An asparagine on an exposed strand edge was the most distinctive residue of the site, offering both its backbone and its side chain for hydrogen bonding. It belonged to the target, tyrosine-protein kinase YwqD from Jeotgalicoccus, represented by a sequence that may be a single domain of the protein.

Target sequence: MNVFNRNRIVIDSPNDETSSAYLKMSEKLKFYAGDDKKVILFMSTKNGDGKSTVATNVAISLAKLGGRVVYLDADFENPSINETFDMQMRKGVSDAVLHDENISYMIYDTSVYGLSIIFAGLEKDETGMVLLSNKFRYLTKTLKHSFDFCILDINSSKNEDVYLEALKDFVDGVVLVDNRSRDNDELDGLVQLIEKHEIKIIGIVNNLEKS

The starting design was a 66-residue minibinder: MELSREEREEVREEVLEMFKEFGIDGVINLGFAFVQFKPEGMSNEEFLKRYYLAIEYIEELIAEAQ

Modelled complex:
Amino acid sequence: MNVFNRNRIVIDSPNDETSSAYLKMSEKLKFYAGDDKKVILFMSTKNGDGKSTVATNVAISLAKLGGRVVYLDADFENPSINETFDMQMRKGVSDAVLHDENISYMIYDTSVYGLSIIFAGLEKDETGMVLLSNKFRYLTKTLKHSFDFCILDINSSKNEDVYLEALKDFVDGVVLVDNRSRDNDELDGLVQLIEKHEIKIIGIVNNLEKS
Amino acid sequence: MELSREEREEVREEVLEMFKEFGIDGVINLGFAFVQFKPEGMSNEEFLKRYYLAIEYIEELIAEAQ
């Protein structure tokens, strides 16, 4: 099924300071990656911190800088990529893993050259079955060989310890998204959890929401 | 707070450089998140202290611009 989409993207306003900031962040990410292919995990302490918006705009910016980028929406409780691109949910990660379907048919091109997306998928209530599976590990390795950047977006949850243990072998680093008006103890705790699993923290994006 | 005076000055310079790049009006009007990359070899604990201090400086600069 070939879906021809015109996506509504957050960072498509030229000369916007927000667009410029995401491009500069993405230039730095390309510099740190060099010629290596990277899987980058975006995390925050709670839903609503702007994690998926930041991750989406970074993915778009990396593609605009000439990267081959895939955005993998693995937030099965609160999938976001369909809303970001004004699309209906399609088969994706959960379907590929749980039904042993070929992920290559679920990689959708976007209106942004170089950016592909994979939806969370149609199967719900199965986050652990998906993220902890050997199939998911294999799919992520395959994507890493095909793309310069794989942007992985997972939900904030109480099971992050288990998910980080499962992901540590193929995630190259974490970008944290923080809401500056929140409790520092929650961010410190998340950093300690990531450190426990020996995953590199690349940086922190502060979401400067108006007060 | 365990940051030295020299370390605090480094953070202040980093914040000022970011505001040079994006403009104070741009930061204020958009609520844009600034990005702080962790230098190679820096511990997560030191990086968090620098991050929290940077937030303080950013809030000060925004308040002064109002």

All structures were predicted, and every statement about binding was computed from those structures rather than measured.

In the starting model, a short binder strand paired with the target backbone at Ile204 and at that asparagine, Asn206, and the binder's Lys38 extended the pairing to Ile202. On one side, the binder's Phe22, Phe32, Val35 and Phe37 lay against the target helix running from Glu17 to Tyr32. On the other, the binder's third helix faced target residues Asp178, Arg180, Asn184, Leu187, Asp188 and Val191. Each round introduced a pair of binder mutations into the parent, meaning the best design up to that point.

## Round 1: Glu40Ile/Glu59Asp

The predicted effect of Glu40Ile/Glu59Asp on binding, judged against the parent, was neutral. In the binder's third helix, Glu59 had packed against the target's Arg180 and formed a salt bridge with it. The shorter aspartate lost the packing but kept the bridge, which suggested that either acid could serve. Loop residue Glu40 had only grazed the target's Lys200, and isoleucine found no lasting contact. The parent was retained.

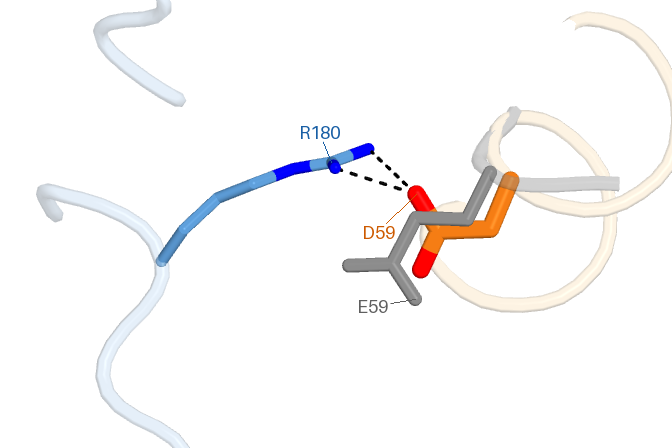
Glu59Asp beside the target's Arg180, with the old side chain in gray, the new one in orange and target residues in blue. The close-ups each come from a single predicted structure, whose polar contacts are dashed; a bond that most other predictions lack is treated as absent in the text.

## Round 2: Ala33Pro/Asn44Ala

With Ala33Pro/Asn44Ala, predicted binding improved. Ala33, in the loop just before the binder strand, had made only marginal contact with target residues Val205 to Asn207. Proline instead packed against Ala21, Tyr22 and Met25 on the target helix. Its nonpolar ring plausibly suited that hydrophobic patch and may also have stiffened the loop.

In the third helix, Asn44 had rested on the target's Val191, whereas alanine lay against Glu195. The binder's Phe47 gained contact with Ile201, while Phe34 stopped packing on Asn206 and Leu48 on Leu187. The gain could not be assigned to either mutation alone, and both were carried forward.

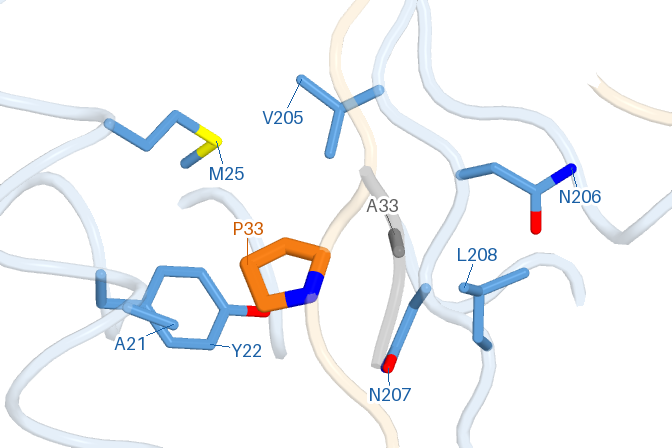
Ala33Pro among target residues Ala21, Tyr22, Met25 and Val205 to Leu208.

## Round 3: Asn29Asp/Phe32Ile

Modelled target engagement by Asn29Asp/Phe32Ile was better than that of the parent. At binder loop position 32, isoleucine packed on the same target residues as phenylalanine had: Glu17, Thr18 and Ala21. Position 29, in the second helix, had no consistent target contact as either asparagine or aspartate. The contacts therefore did not explain the improvement, although a branched side chain next to Pro33 might have favored the bound shape of the loop. This variant became the parent.

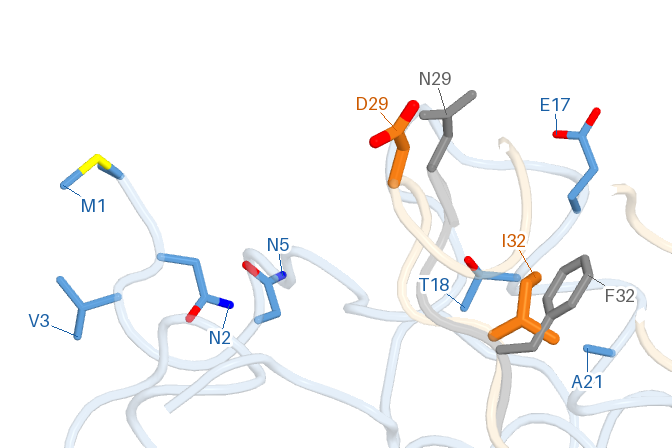
Phe32Ile and Asn29Asp with the target's Glu17, Thr18, Ala21 and N-terminal residues.

## Round 4: Met18Tyr/Gln36Leu

Met18Tyr/Gln36Leu appeared to leave predicted affinity higher. Met18, in the binder's first helix, had scarcely reached the target's Leu208, and the larger tyrosine packed against it, as would suit an aromatic ring beside a leucine. On the binder strand, Leu36 kept the backbone hydrogen bond that Gln36 had made with the target's Ile204.

The binder also lost a hydrogen bond from Leu30 to Thr18 that involved the backbone, a salt bridge from Lys38 to Glu195, and the packing of Phe47 on Ile201. The new contact with Leu208 was a plausible source of the gain, but it was not tested separately. Both mutations were kept.

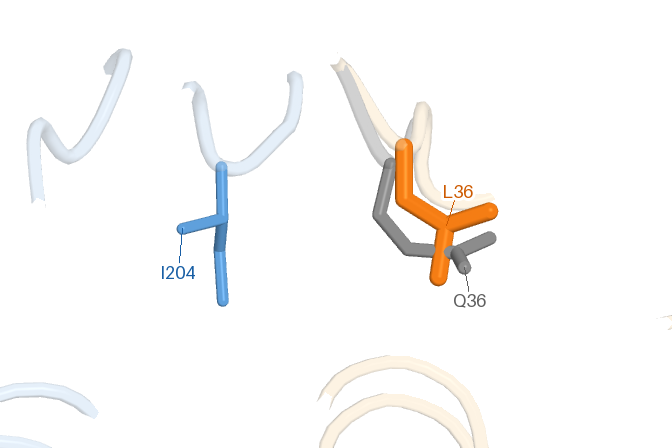
Gln36Leu next to the target's Ile204.

## Round 5: Ile28Arg/Lys38Arg

For Ile28Arg/Lys38Arg, the parent's predicted affinity was retained. Lys38, just past the binder strand, had packed on the target's Ile201 and hydrogen-bonded through its backbone to Ile202. Arginine preserved both interactions and added a salt bridge to Glu195. The bridge brought no evident benefit, perhaps because ion pairs near solvent largely replace interactions with water. Position 28, in the second helix, had no stable target contact before or after. The parent was unchanged.

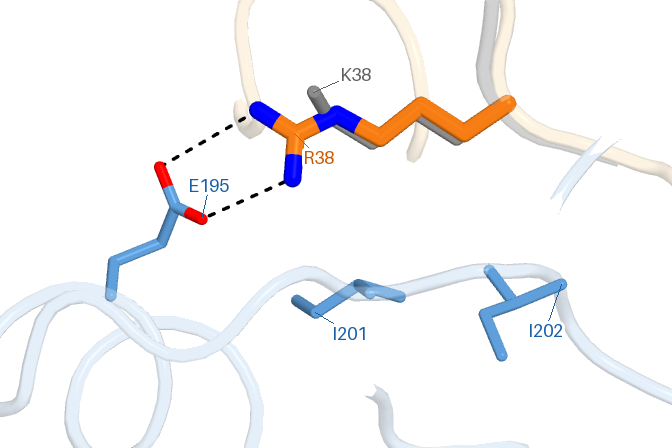
Lys38Arg with target residues Glu195, Ile201 and Ile202.

## Round 6: Leu30Asn/Pro39Lys

The computed affinity of Leu30Asn/Pro39Lys came out even with the parent. Leu30, in the binder's second helix, had packed against the target's Glu17. Asparagine exchanged that packing for hydrogen bonds to Asn15 and Glu17, apparently a fair trade on this polar surface. Loop position 39 only brushed the target's Tyr32, whether as proline or lysine, and the binder's Phe47 regained contact with Ile201. Neither mutation was adopted.

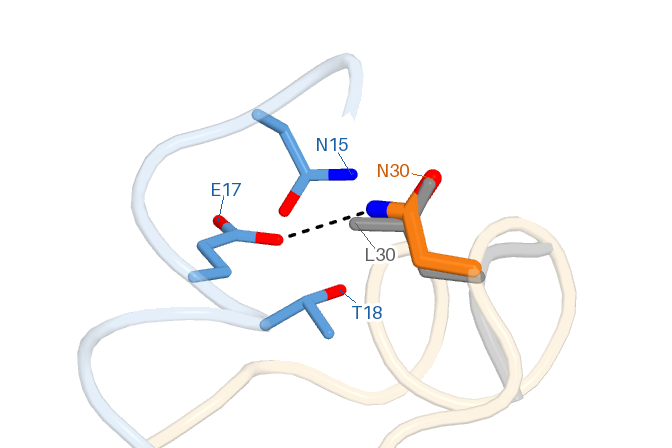
Leu30Asn near the target's Asn15, Glu17 and Thr18.

## Round 7: Leu30Asn/Lys38Arg

Combining Leu30Asn/Lys38Arg had a neutral effect on predicted binding. Asn30 hydrogen-bonded to the target's Glu17 in place of the leucine packing. Arg38 again formed a salt bridge with Glu195 while keeping the lysine's contacts with Ile201 and Ile202. The binder's Tyr52 also came to rest on Asp183. Even together, these polar additions gave no detectable advantage, and the parent stayed.

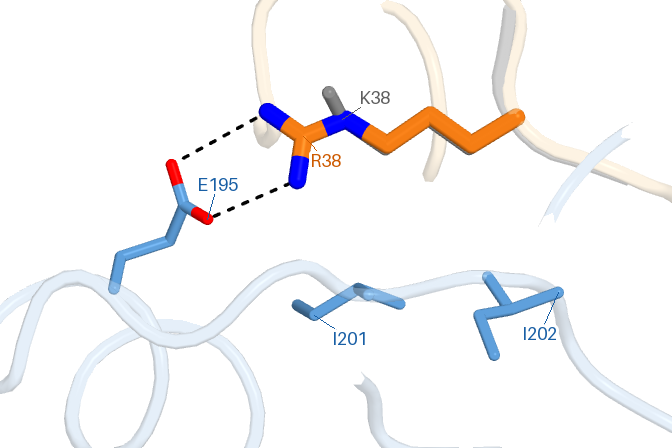
Lys38Arg and the neighboring target residues Glu195, Ile201 and Ile202.

## Round 8: Ile32Phe/Pro33Asn

With Ile32Phe/Pro33Asn, predicted binding worsened. In the parent model, binder residue Ile32 packed on the target's Glu17 and Ala21, whereas the restored phenylalanine lay on Glu17 and Thr18. Asn33 gave up the proline's packing on Tyr22 and Met25. It instead touched Val205 and hydrogen-bonded to Tyr22, Asn207 and the backbone of Asn206. Farther away, the binder's Glu59 lost its salt bridge with Arg180.

The new hydrogen bonds may not have repaid the cost of removing water from an amide and losing nonpolar contact with Met25. However, the return to phenylalanine could also have contributed. The variant was discarded.

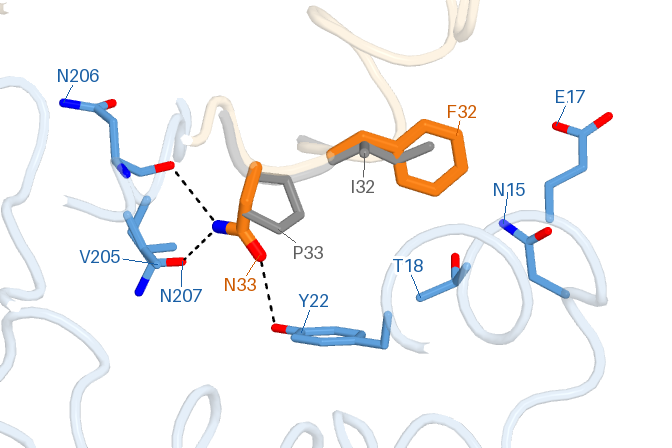
Pro33Asn and Ile32Phe with the target's Glu17, Thr18, Tyr22 and Val205 to Asn207.

## Round 9: Leu30Asn/Tyr52Lys

Modelled engagement by Leu30Asn/Tyr52Lys was comparable to that of the parent. Tyr52, in the binder's third helix, had packed on the target's Asn184, Leu187 and Asp188, with hydrogen bonds to Asp188 and the Asn184 backbone. Lysine kept the packing on Asn184 and formed a salt bridge with Asp188, which may have offset the loss of the ring. Asn30 this time only skimmed Glu17 and Thr18, where leucine had packed on Glu17, and the binder's Pro33 added contact with Ala21. The parent was kept.

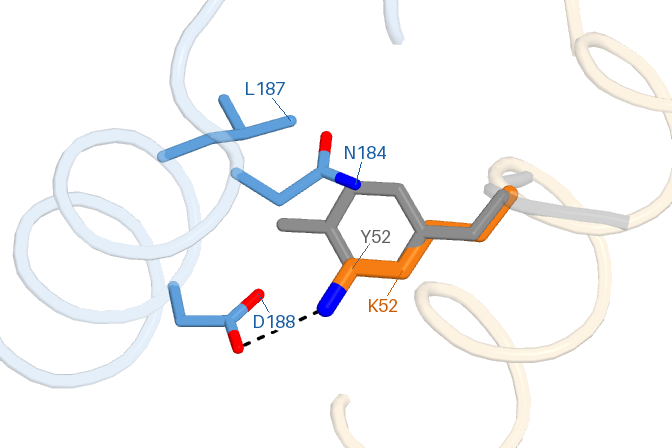
Tyr52Lys facing target residues Asn184, Leu187 and Asp188.

## Round 10: Ile28Arg/Phe47His

Ile28Arg/Phe47His seemed to leave predicted affinity where it was. In the binder's third helix, histidine packed on the target's Gly203 and Ile204, just as Phe47 had. A flat ring can lie close over a glycine, which may explain why the more polar replacement was tolerated. Arg28 made a fleeting contact with the target's Lys210, where isoleucine had made no steady one. The mutations were not carried forward.

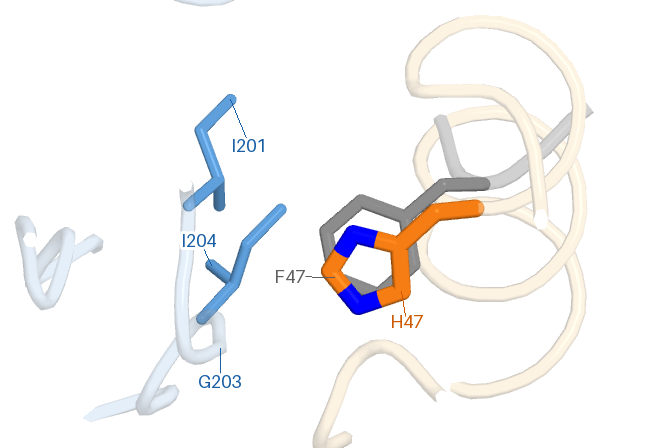
Phe47His with the target's Ile201, Gly203 and Ile204.

## Round 11: Ile28Ala/Tyr52His

Computed affinity was maintained in Ile28Ala/Tyr52His. Like the tyrosine, His52 packed on the target's Asn184 and Asp188 and hydrogen-bonded to Asp188. It lost the contacts with Leu187 and the Asn184 backbone but gained a hydrogen bond to Arg182. Tyrosine, lysine and histidine thus all found a polar interaction with Asp188, suggesting that this mattered more than side-chain shape.

Position 28 stayed off the target as alanine. The binder's Pro33 picked up Ala21, and Leu30 lost its packing on Glu17. The parent was not replaced.

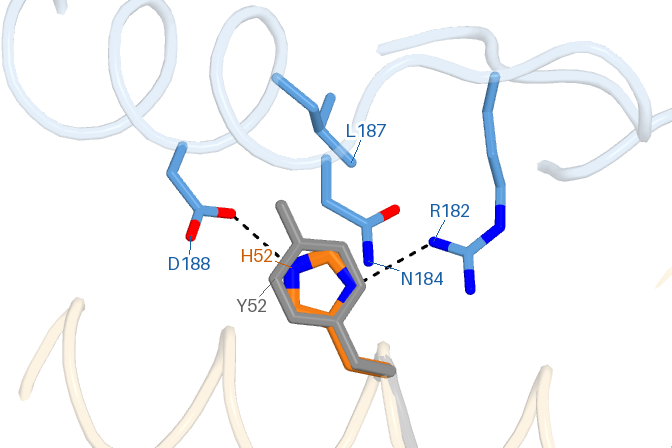
Tyr52His among target residues Arg182, Asn184, Leu187 and Asp188.

## Round 12: Gly31Trp/Pro33Asn

The predicted affinity of Gly31Trp/Pro33Asn came out behind the parent. Binder loop residue Gly31 had lightly touched the target's Asn207 and Leu208, while tryptophan packed on Leu208 and hydrogen-bonded to its backbone. Asn33 hydrogen-bonded to Tyr22 and lay along Val205 to Asn207, again abandoning the proline's packing on Tyr22 and Met25. The salt bridge from the binder's Glu59 to Arg180 was also lost again.

Pro33Asn was common to this round and round 8, which made it the likeliest cause of both declines, although it was never tested alone. Replacing a flexible glycine could have strained the loop as well. The parent was retained.

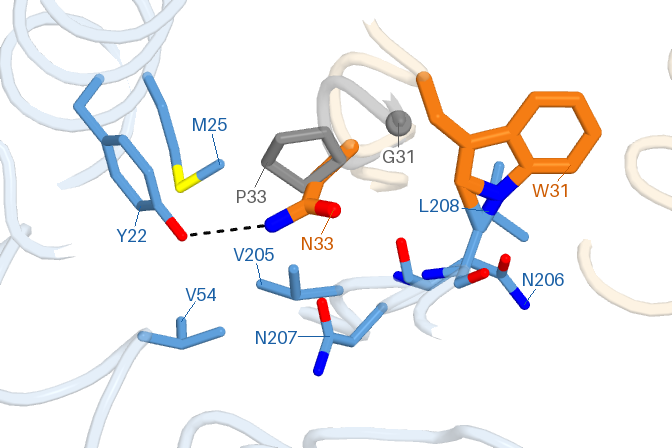
Pro33Asn and Gly31Trp with the target's Tyr22, Met25 and Val205 to Leu208.

## Round 13: Phe37Ile/Glu40Tyr

The effect of Phe37Ile/Glu40Tyr on predicted binding was neutral. Phe37, on the binder strand, had packed against the target's Lys28, Leu29, Tyr32 and Ile202. The smaller isoleucine reached only Lys28 and Tyr32, so partial hydrophobic coverage appeared sufficient. Tyr40 lost the glutamate's slight contact with Lys200 and made no persistent one of its own. Neither change was kept.

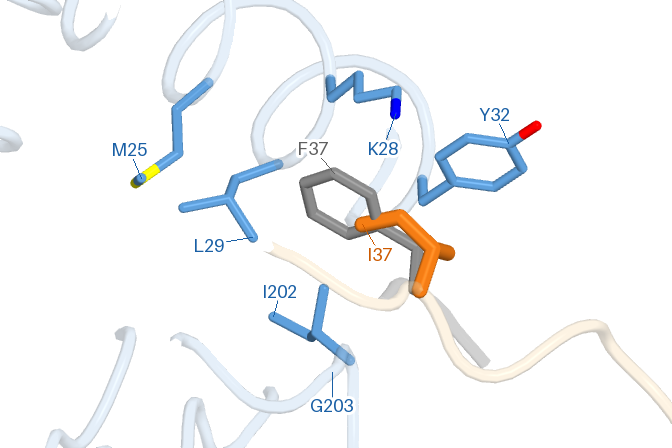
Phe37Ile with target residues Met25, Lys28, Leu29, Tyr32 and Ile202.

## Round 14: Lys38Gln/Leu48Thr

With Lys38Gln/Leu48Thr, predicted binding held. Gln38 lost the lysine's packing on the target's Ile201 but kept the backbone hydrogen bond to Ile202, a feature shared by every residue tried there. In the third helix, Leu48 had covered the target's Leu187, Asp188 and Val191, while threonine touched only Val191. The contacts did not show why this loss of packing was tolerated. The parent remained in place.

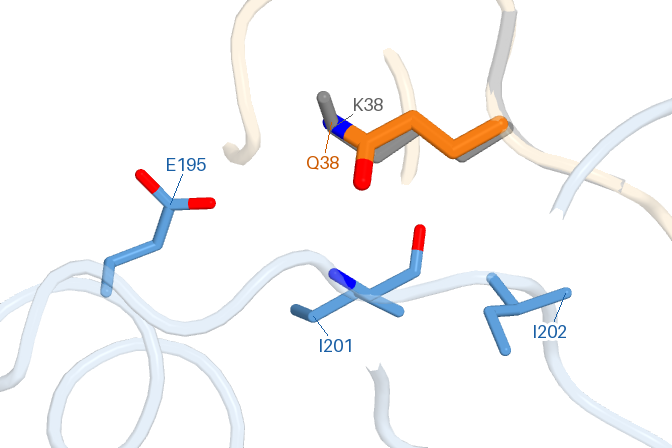
Lys38Gln beside the target's Glu195, Ile201 and Ile202.

## Round 15: Phe37Trp/Glu40Ile

Modelled engagement by Phe37Trp/Glu40Ile matched that of the parent. Tryptophan kept the phenylalanine's contacts with the target's Lys28, Leu29, Tyr32 and Ile202 and extended to Met25. The binder's Pro33 also gained contact with Val205, while Ile40 grazed Lys200 as glutamate had. Taken with round 13, this suggested that position 37 accepted hydrophobic side chains of varied size without rewarding extra bulk. The variant was not adopted.

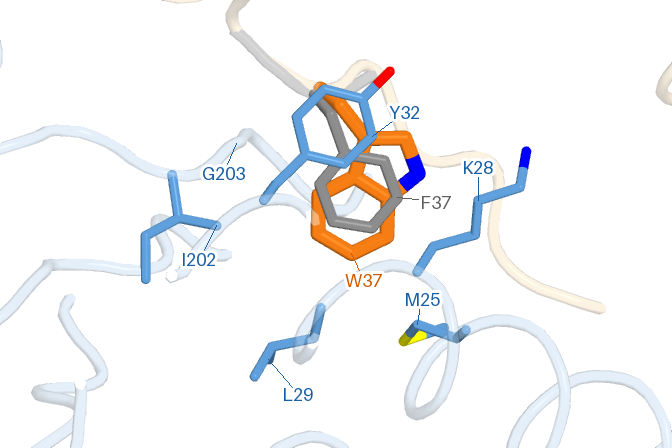
Phe37Trp with target residues Met25, Lys28, Leu29, Tyr32 and Ile202.

## Final design and preferences of the target

The best design overall came from round 4 and carried Met18Tyr/Asn29Asp/Phe32Ile/Ala33Pro/Gln36Leu/Asn44Ala. Its predicted binding was far better than that of the starting design, and its interface was modelled with confidence.

Final sequence: MELSREEREEVREEVLEYFKEFGIDGVIDLGIPFVLFKPEGMSAEEFLKRYYLAIEYIEELIAEAQ

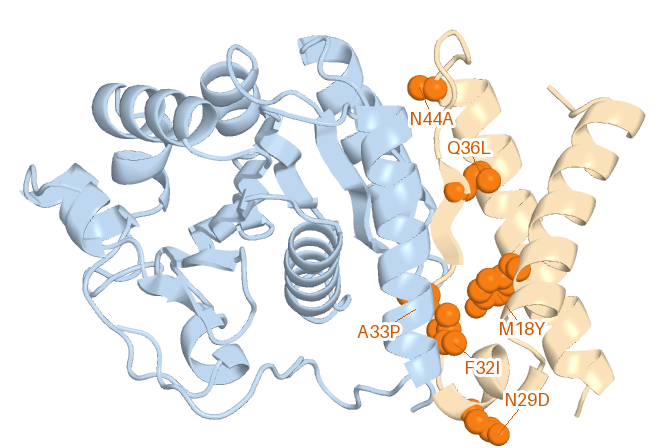
The final complex, with the target in pale blue, the binder in pale orange and side chains that differ from the start as orange spheres.

The predictions favored a binder whose backbone at positions 34, 36 and 38 paired with the target's Asn206, Ile204 and Ile202, flanked by nonpolar side chains. These included Pro33 on Tyr22 and Met25, Ile32 on Glu17 and Ala21, Val35 on Met25 and Val205, and Tyr18 on Leu208. Asp29, Leu36 and Ala44 also entered with improved variants, but no mutation was isolated from its partner. Position 37 accepted a small or large hydrophobic residue against the target's Lys28 and Tyr32.

Along the binder's third helix, the models were consistent with a flat ring at 47 over Gly203 and Ile204, a hydrogen-bond donor or cation at 52 for Asp188, and an acid at 59 for Arg180. Tyr51 hydrogen-bonded to the target's Asp178 and Asn206 but was never varied, so its importance was inferred from structure alone.

The changes tried at binder positions 28, 30, 38, 39, 40 and 48 made little predicted difference, even when they added polar contacts. The substitution that the predictions most consistently disfavored was asparagine for Pro33, which traded compact packing on the target's Tyr22 and Met25 for hydrogen bonds.